The starting design is an 80-residue minibinder set against a mitochondrial-like thioredoxin O1 from the Pentapetalae group of flowering plants. None of the binders here has been made or tested; their structures and binding outcomes are all predictions.

The target sequence: MTDCFTELPTTGSAENVALWSWLITGPSNIVSIESEEQFNTSLRKVQDESLPAIFYFTAVWCGPCRLLSPVIGQLSEKYPHVTTYKVDIDKEGLGNALSKLNIHSVPTLHFFQNGKKTSEVIGADVQRLKDTMEELYK

The starting binder: SSERLEAILDFFLDYIYELILEYFGPDDEDSAIRQVYDYFDIFLERYSREELEEGYEYLERRGNRIFIRALERYIRDRFQ

In silico complex, binder last:
């Protein structure tokens, strides 16, 4: 995490530093989920507080996720009122939650509006991700 | 071109291009160009025609045919 400085471009601006930092750490409205307890607590909060939110299911080995992640970062900054919960499907203890939600591939995104799931995007479809967020969270 | 735009284009050239080649392979250039175009639609929407044309010249110096063609198409579509 802290070693990202060795790869920063020498000609970077403030926005360039933000892009590199996002690649490593993510924007402030992205929350990493690493346990089933954290997942269940986050989902409950979204539902109980009627919040807009995105659950982004991903994995380290997922090539298409690497294509999509920078886009999720850029769009998340455009809609700062929407929390994105980044769920690494390989973290231990998530198997029950993933099976219950029928998550069988990555990347998969579930979109919540008013505390309810209203849409999903499966696969690295950048344009559909953009269009879905514009429709739901404008 | 602005330093910010050049930094964004460098990010695409230094990181995203390799991922695009791995995902689409060398034989599907049209899909790679379409994917890069979709990135430009998200990351470059704030830039003027003049700034994007300067970015195009920057890409030509860096030499990447997929990004050059995607940016040319993006500028054309956005500004007619």
């Amino acid at each position: 995490m802290t070693d990202c400085f060795t790869e920063l471009p020498t000609t970077g601006s403030a926005e360039n530093v933000a892009l590199w930092s996002w690649l490593i750490t993510g924007p402030s409205n992205i929350v990493s989920i690493e346990s089933e307890e954290q997942f269940n607590t986050s989902l409950r909060k979204v539902q109980d507080e009627s919040l807009p939110a995105i659950f982004y299911f991903t994995a380290v080995w997922c090539g298409p996720c690497r294509l999509l992640s920078p886009v999720i970062g850029q769009l998340s900054e455009k809609y700062p009122h929407v929390t994105t919960y980044k769920v690494d499907i390989d973290k231990e203890g998530l198997g029950n939650a993933l099976s219950k939600l029928n998550i069988h591939s990555v990347p998969t995104l579930h979109f919540f509006q008013n505390g309810k799931k209203t849409s999903e995007v499966i696969g690295a479809d950048v344009q559909r991700l953009k269009d879905t967020m514009e429709e739901l969270y404008k | 071109s602005s330093e910010r735009l050049e930094a964004i284009l460098d990010f695409f050239l230094d990181y995203i291009y390799e991922l695009i080649l791995e995902y689409f392979g060398p034989d599907d250039e049209d899909s790679a160009i379409r994917q890069v175009y979709d990135y430009f639609d998200i990351f470059l929407e704030r830039y003027s025609r003049e700034e994007l044309e300067e970015g195009y010249e920057y890409l030509e110096r860096r030499g990447n045919r997929i990004f050059i063609r995607a940016l040319e198409r993006y500028i054309r579509d956005r500004f007619q």

Two binder helices lie against the target. From the first, Ile8 meets target Leu19, Phe11 rests on target Pro70, Leu19 covers target Arg66 and Leu67, and Tyr23 touches target Pro64 and Leu67.

From the second, Asp38 meets target Val126, while Tyr39 hydrogen-bonds to the backbone of target Leu67 and leans on target Val71. Binder Ile42 sits among target Val71, Gln74, Leu75 and Lys130, and its neighbour Phe43 lies across target Pro70, Val71 and Gln74. Two salt bridges complete the arrangement: binder Asp41 to target Lys130, and Glu45, in a binder loop, to target Lys78.

## Trial 1: Phe43 and Glu45

We begin with p.Phe43Gln and p.Glu45Asp, replacing the ring on target Pro70, Val71 and Gln74 and shortening the acid paired with target Lys78. These substitutions in the binder are predicted to weaken binding greatly. No reliable bound arrangement emerges. Lost nonpolar surface, a stretched salt bridge or both could be responsible.

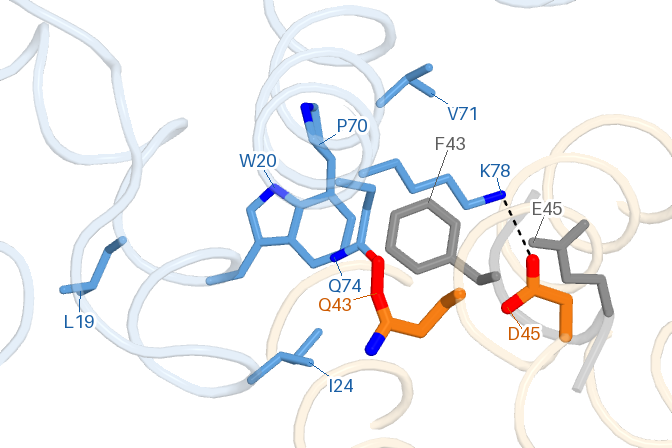
Binder p.Phe43Gln and p.Glu45Asp near target Pro70, Val71, Gln74 and Lys78, with old side chains gray, new ones orange and target residues blue. These views use one predicted model apiece and draw its polar contacts as dashes; the text goes by what most predictions agree on, which may be fewer bonds.

## Trial 2: Tyr23 and Ile42

Next, p.Tyr23Phe removes a hydroxyl beside target Pro64 and Leu67, while p.Ile42Trp enlarges the residue among target Val71, Gln74, Leu75 and Lys130. Against the target, this variant is predicted to perform far worse than the incumbent, our best design so far and still the starting one. Its placement is uncertain. Crowding by tryptophan is plausible, although the missing hydroxyl may matter too.

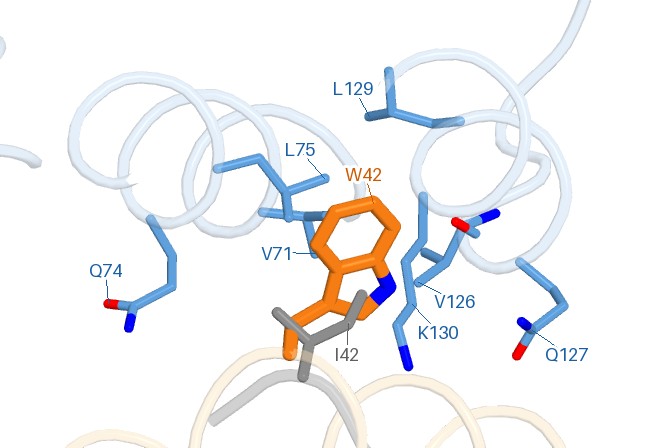
Binder p.Ile42Trp, laid onto the earlier design's pose, among target Val71, Gln74, Leu75 and Lys130.

## Trial 3: Glu45 and Arg46

In the binder loop, p.Glu45Lys reverses the charge paired with target Lys78, and p.Arg46Lys changes a residue with no lasting target contact. Should the binder carry both, its affinity is expected to fall sharply. There is no dependable pose to inspect, but trading a salt bridge for repulsion between lysines is a likely cost.

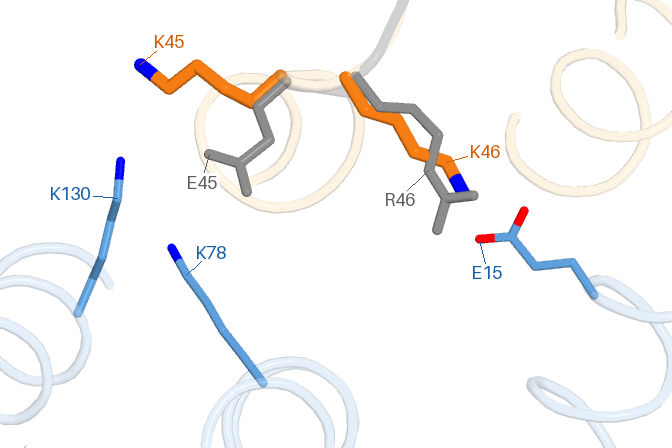
Binder p.Glu45Lys and p.Arg46Lys, laid onto the earlier design's pose, with target Glu15, Lys78 and Lys130.

## Trial 4: Ile20 and Ile42

Now p.Ile20Met alters a residue grazing target Leu67, and p.Ile42Val trims one carbon from the side chain among target Val71, Gln74, Leu75 and Lys130. By prediction, this binder should bind more avidly than the incumbent, and both substitutions are carried forward.

Binder Val42 keeps all those partners, and Met20 still only grazes target Leu67. Elsewhere, binder Tyr23 gains packing against target Gly63, as does binder Asp41 against target Lys130. Valine may let the helices settle more snugly, but we cannot divide the credit between the substitutions.

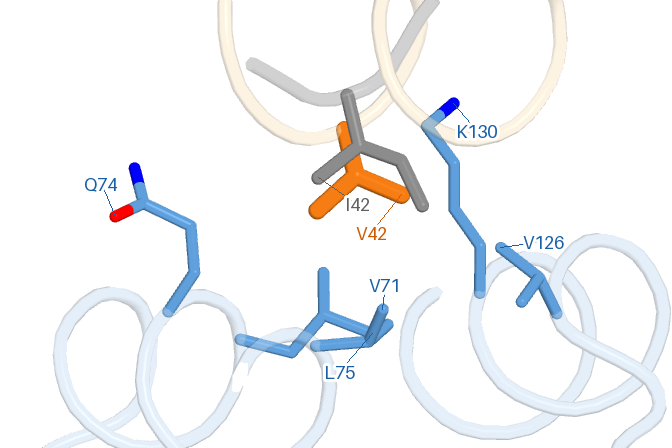
Binder p.Ile42Val among target Val71, Gln74, Leu75 and Lys130.

## Trial 5: Ala7 and Phe11

In the new incumbent, binder Ala7 touches target Asn16 and makes a backbone hydrogen bond to target Trp20, while binder Phe11 meets target Trp20, Leu23, Ile24 and Pro70. The variant with p.Ala7Gln and p.Phe11Met is predicted to bind worse. Binder Gln7 finds no stable partner, and Met11 contacts target Leu19, Trp20 and Leu23. Although binder Ile16 picks up target Trp20, that apparently fails to replace the lost contacts.

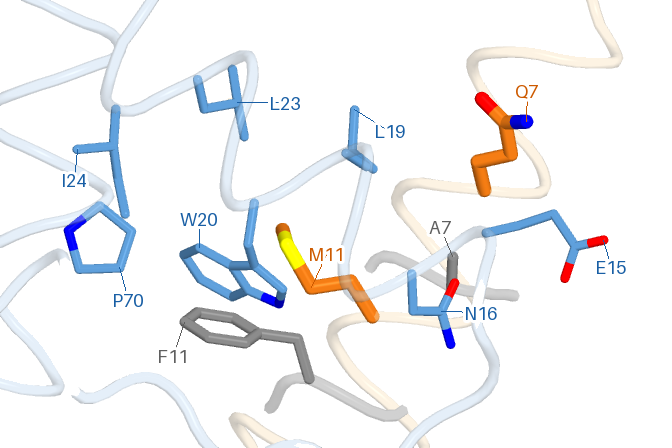
Binder p.Phe11Met and p.Ala7Gln with target Asn16, Trp20, Leu23 and Pro70.

## Trial 6: Phe11 and Phe43

Here p.Phe11Arg and p.Phe43Val replace two rings that both touch target Leu23 and Pro70. For this variant, the modelled interface binds far worse. The binder has no clear resting place, perhaps because a charged side chain and a small one cover this nonpolar surface poorly.

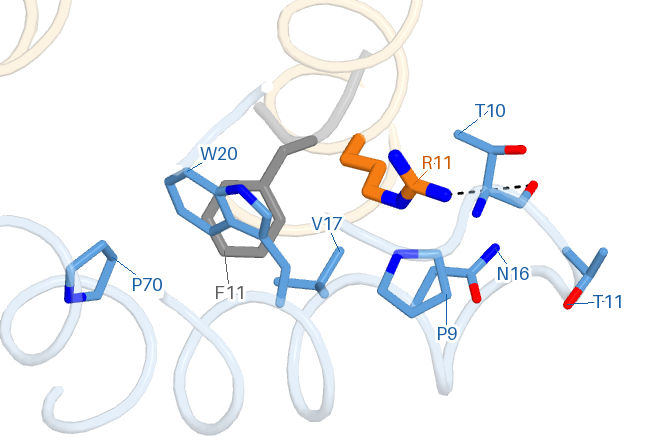
Binder p.Phe11Arg with target Asn16, Val17, Trp20 and Pro70.

## Trial 7: Tyr15 and Tyr23

Binder Tyr15 has no regular target partner, whereas binder Tyr23 rests on target Gly63 and hydrogen-bonds to target Arg66. Introducing p.Tyr15Phe and p.Tyr23Gln greatly weakens predicted binding. Binder Phe15 just brushes target Trp20, and binder Gln23 exchanges its former partners for target Leu67. Losing the ring and hydrogen bond at position 23 seems the likelier cause.

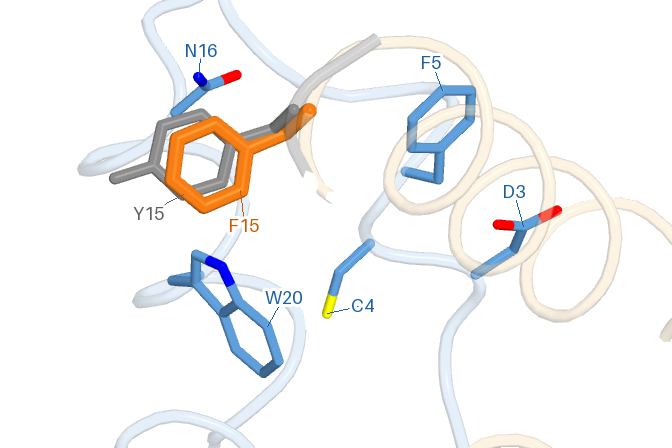
Binder p.Tyr15Phe near target Phe5, Asn16 and Trp20.

## Trial 8: Ala7 and Val42

With p.Ala7Glu and p.Val42Glu, acids replace the small residues beside target Asn16 and Trp20 and against target Val71 and Leu75, respectively. In prediction, this variant performs far worse than the incumbent. Its pose is unresolved. Burying a carboxylate at binder position 42 would probably be costly, even with target Lys130 nearby.

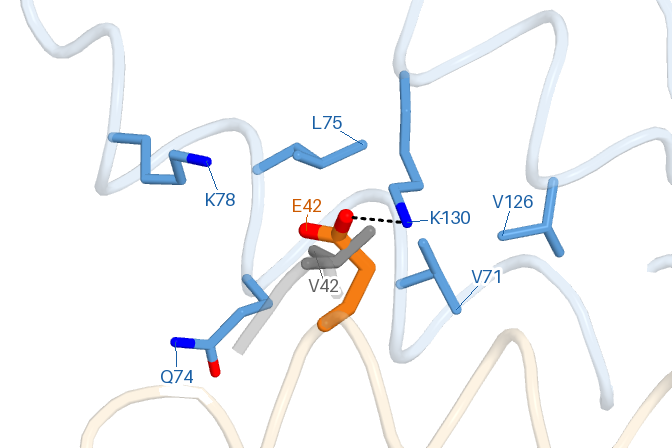
Binder p.Val42Glu among target Val71, Leu75, Lys78 and Lys130.

## Trial 9: Asp38

Binder Asp38 lies against target Val126. Should the binder carry p.Asp38Gln, its predicted affinity will hold about steady, so the incumbent keeps aspartate. The longer glutamine reaches target Gln127 as well as Val126. This suggests that the charge is dispensable here, and that an added contact need not bring a gain.

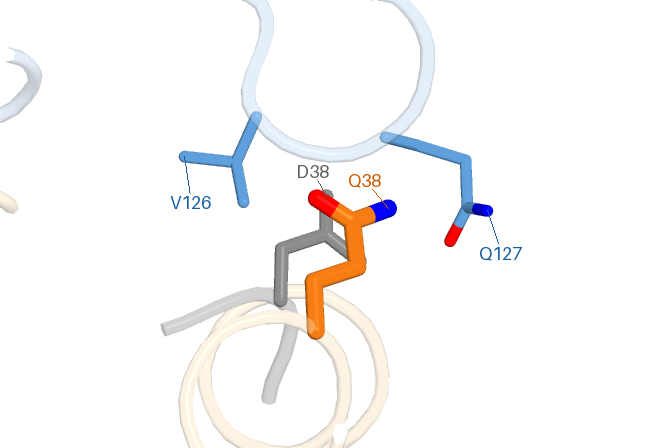
Binder p.Asp38Gln beside target Val126 and Gln127.

## Trial 10: Tyr15 and Tyr39

This trial pairs p.Tyr15Thr, at a position without a settled contact, with p.Tyr39Gly, which removes the side chain touching target Val71 and Val126 and hydrogen-bonding to the backbone of target Leu67. This binder is expected to bind far less avidly than the incumbent. No convincing complex emerges. Glycine can replace neither ring nor hydroxyl, and may also loosen the helix.

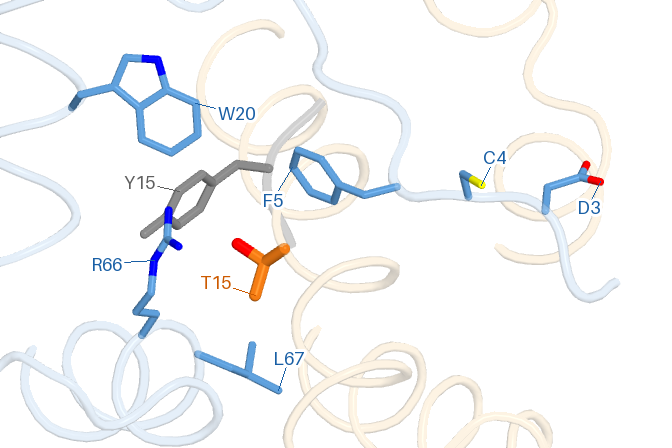
Binder p.Tyr15Thr with target Phe5, Trp20, Arg66 and Leu67.

## Trial 11: Phe11 and Asp38

Now p.Phe11Leu replaces the ring on target Trp20, Leu23, Ile24 and Pro70, and p.Asp38Asn neutralizes the acid beside target Val126. The variant is computed to bind worse. The pose shifts, with binder Leu11 on target Leu19, Trp20 and Leu23, and binder Asn38 still on target Val126. Leucine, like methionine earlier, loses target Ile24 and Pro70, suggesting that the ring's reach matters.

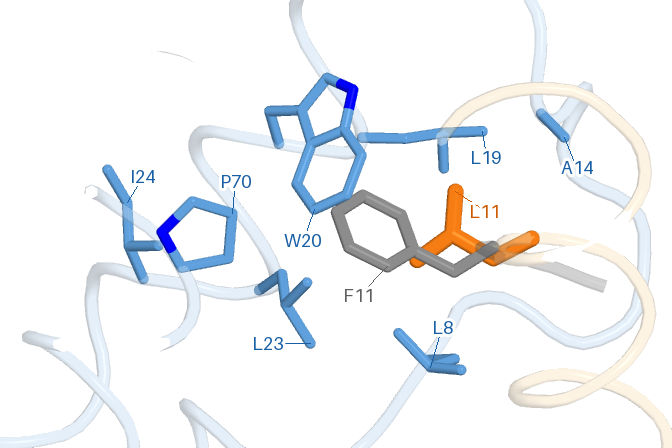
Binder p.Phe11Leu with target Leu19, Trp20, Leu23, Ile24 and Pro70.

## Trial 12: Glu3 and Phe43

Here p.Glu3Leu removes a like charge near target Glu15, and p.Phe43Ile replaces the ring on target Leu23, Pro70, Val71 and Gln74. For this variant, the interface is predicted to bind far worse.

The binder moves: its Leu3 meets target Phe5, and its Ile43 meets target Trp20 and Ile24. Binder Phe11 and Ile16 gain target Asn16 and Trp20, respectively, and binder Arg46 hydrogen-bonds to target Gln74. These additions seem not to compensate for the ring's original packing.

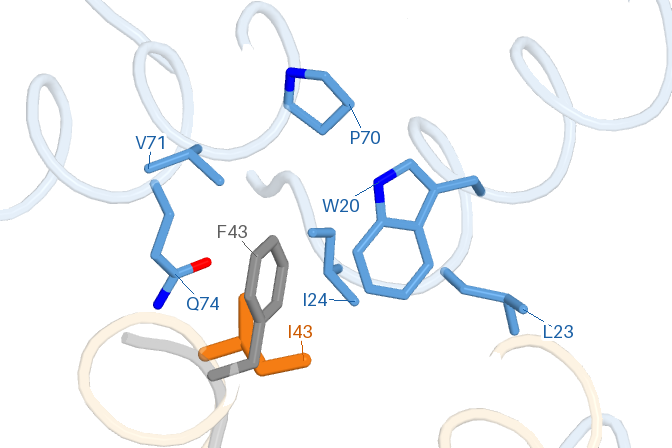
Binder p.Phe43Ile with target Trp20, Ile24, Pro70, Val71 and Gln74.

## Trial 13: Arg4

Binder Arg4 leans on target Leu19. On its own, p.Arg4Phe in the binder weakens predicted binding. The new ring holds no consistent contact, though binder Phe24 now reaches target Ala124. Arginine's flexible hydrocarbon stem may fit against that leucine in a way a rigid ring cannot.

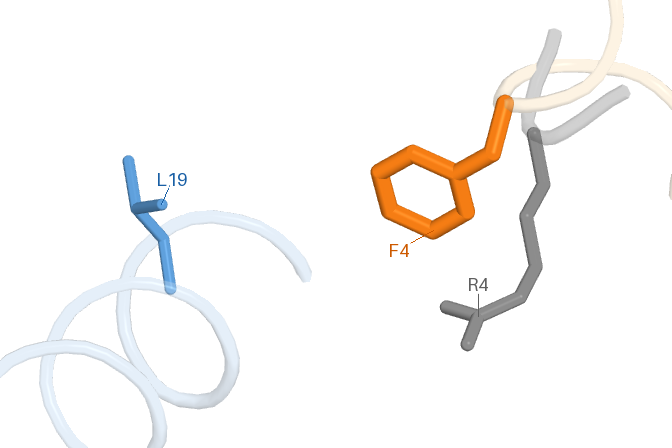
Binder p.Arg4Phe near target Leu19.

## Trial 14: Tyr15 and Leu19

Next, p.Tyr15Met changes the largely unengaged tyrosine, while p.Leu19Thr shortens the binder residue covering target Arg66 and Leu67. Against the target, this variant's computed performance is far below the incumbent's. Binder Met15 remains unengaged, and Thr19 keeps only target Leu67. Reduced coverage and threonine's lower helix preference may both contribute.

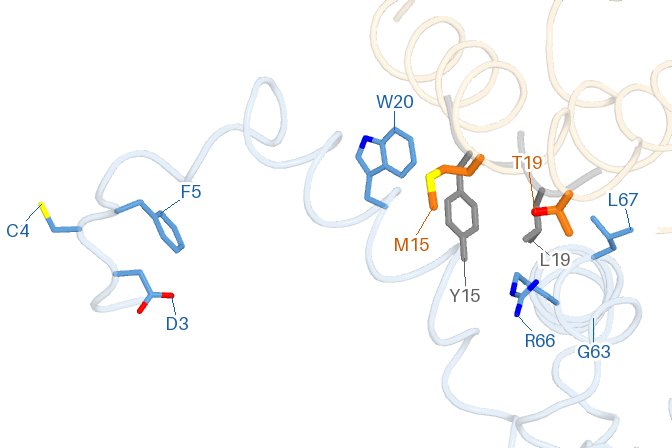
Binder p.Tyr15Met and p.Leu19Thr with target Trp20, Gly63, Arg66 and Leu67.

## Trial 15: Val42 and Phe43

The substitutions p.Val42Leu and p.Phe43Gln change neighbours that share target Val71 and Gln74. Should the binder carry both, its predicted affinity will drop steeply. It cannot be placed with any certainty. Glutamine at 43 echoes the first trial and points toward the missing ring, although leucine's different shape could also interfere.

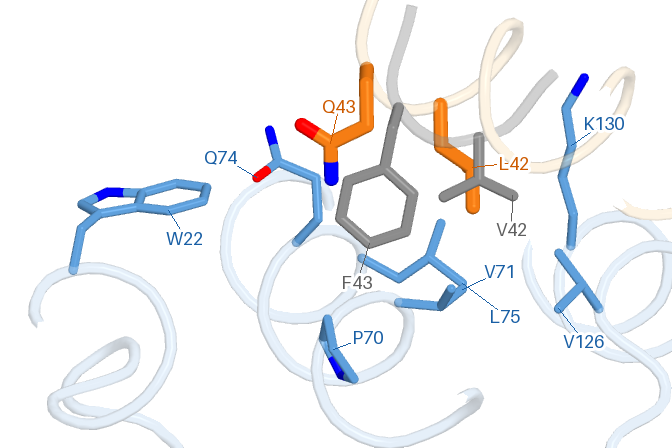
Binder p.Val42Leu and p.Phe43Gln with target Pro70, Val71, Gln74 and Leu75.

## Trial 16: Val42

Alone, p.Val42Tyr puts a ring where valine meets target Val71, Gln74, Leu75 and Lys130. This binder is predicted to bind much less avidly than the incumbent. No trustworthy pose results. As a single substitution, it gives our cleanest support for the inference that this site has little spare room.

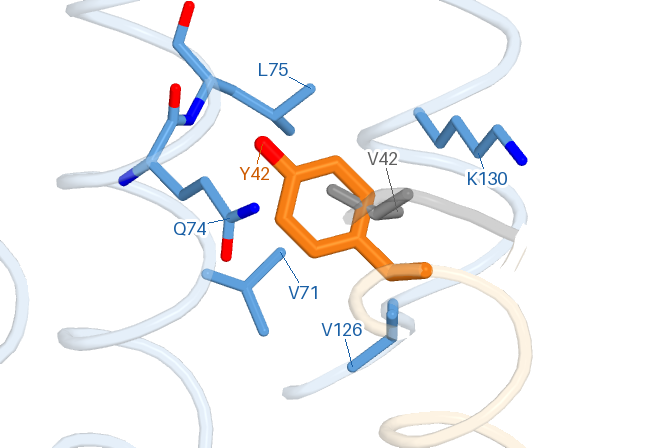
Binder p.Val42Tyr among target Val71, Gln74, Leu75, Val126 and Lys130.

## Trial 17: Ile8 and Tyr15

Binder Ile8 only skims target Leu19 in the incumbent, and binder Tyr15 lacks a persistent partner. The variant with p.Ile8Glu and p.Tyr15Ile binds worse in prediction. Yet binder Glu8 lies against target Leu19, and binder Ile15 reaches target Pro9, so the contacts alone do not explain the decline.

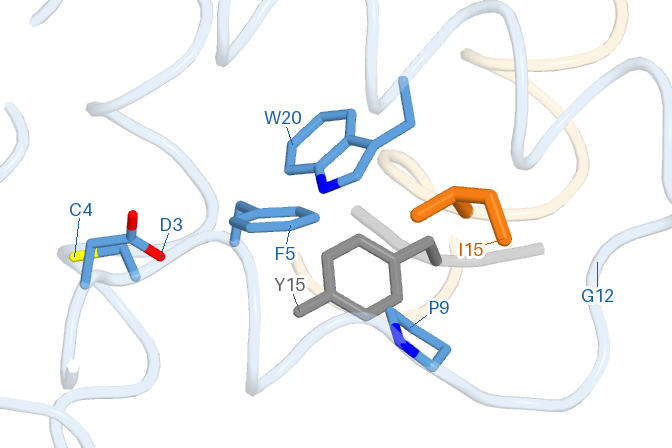
Binder p.Tyr15Ile near target Phe5, Pro9 and Trp20.

## Trial 18: Phe24

The substitution p.Phe24Leu replaces a binder ring that makes no sustained target contact. For this variant, the modelled interface binds better, and it becomes the incumbent. Binder Leu24 now rests on target Leu67. The smaller, branched side chain probably fits that nonpolar surface more readily than the flat ring.

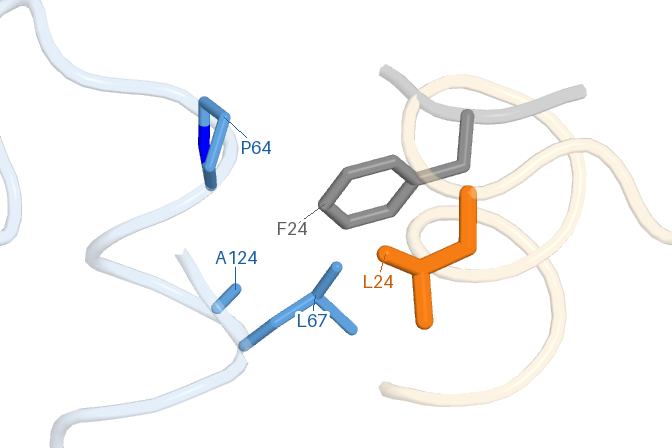
Binder p.Phe24Leu with target Pro64, Leu67 and Ala124.

## The design and its lessons

The best design carries p.Ile20Met, p.Phe24Leu and p.Ile42Val. It is predicted to bind far better than the start, with a confidently modelled interface.

Its sequence: SSERLEAILDFFLDYIYELMLEYLGPDDEDSAIRQVYDYFDVFLERYSREELEEGYEYLERRGNRIFIRALERYIRDRFQ

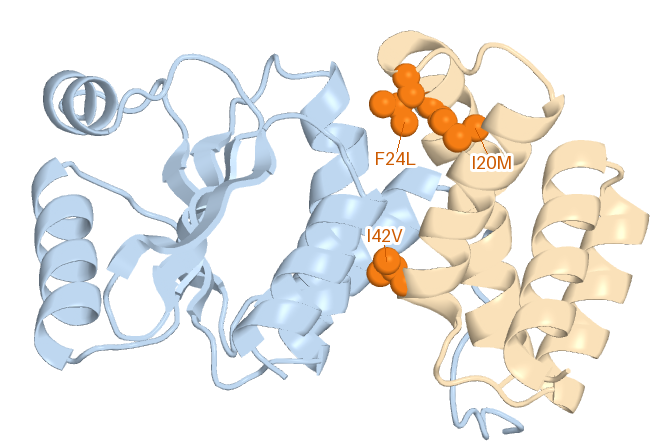
The whole final complex, with the target pale blue, the binder pale orange and side chains that differ from the start as orange spheres.

So what does this target want? The predictions favor closely fitted nonpolar packing along target Leu67, Pro70, Val71 and Leu75. On the binder's first helix, that means phenylalanine at 11 on target Pro70, aliphatic side chains at 16, 19 and 24 around target Leu67, and tyrosine at 23 beside target Gly63 and Pro64. On the second, they favor tyrosine at 39 with its hydrogen bond to the target backbone, compact valine at 42 and phenylalanine at 43.

They also favor keeping the acids at binder positions 41 and 45, opposite target Lys130 and Lys78, while binder position 38 accepts aspartate or glutamine. Many of these preferences rest on paired substitutions, and those at 16 and 41 on modelled contacts alone.

In the binder, the predictions argue against bulk or charge at 42, a positive charge at 45, phenylalanine at 4, and giving up the rings at 11, 23, 39 and 43.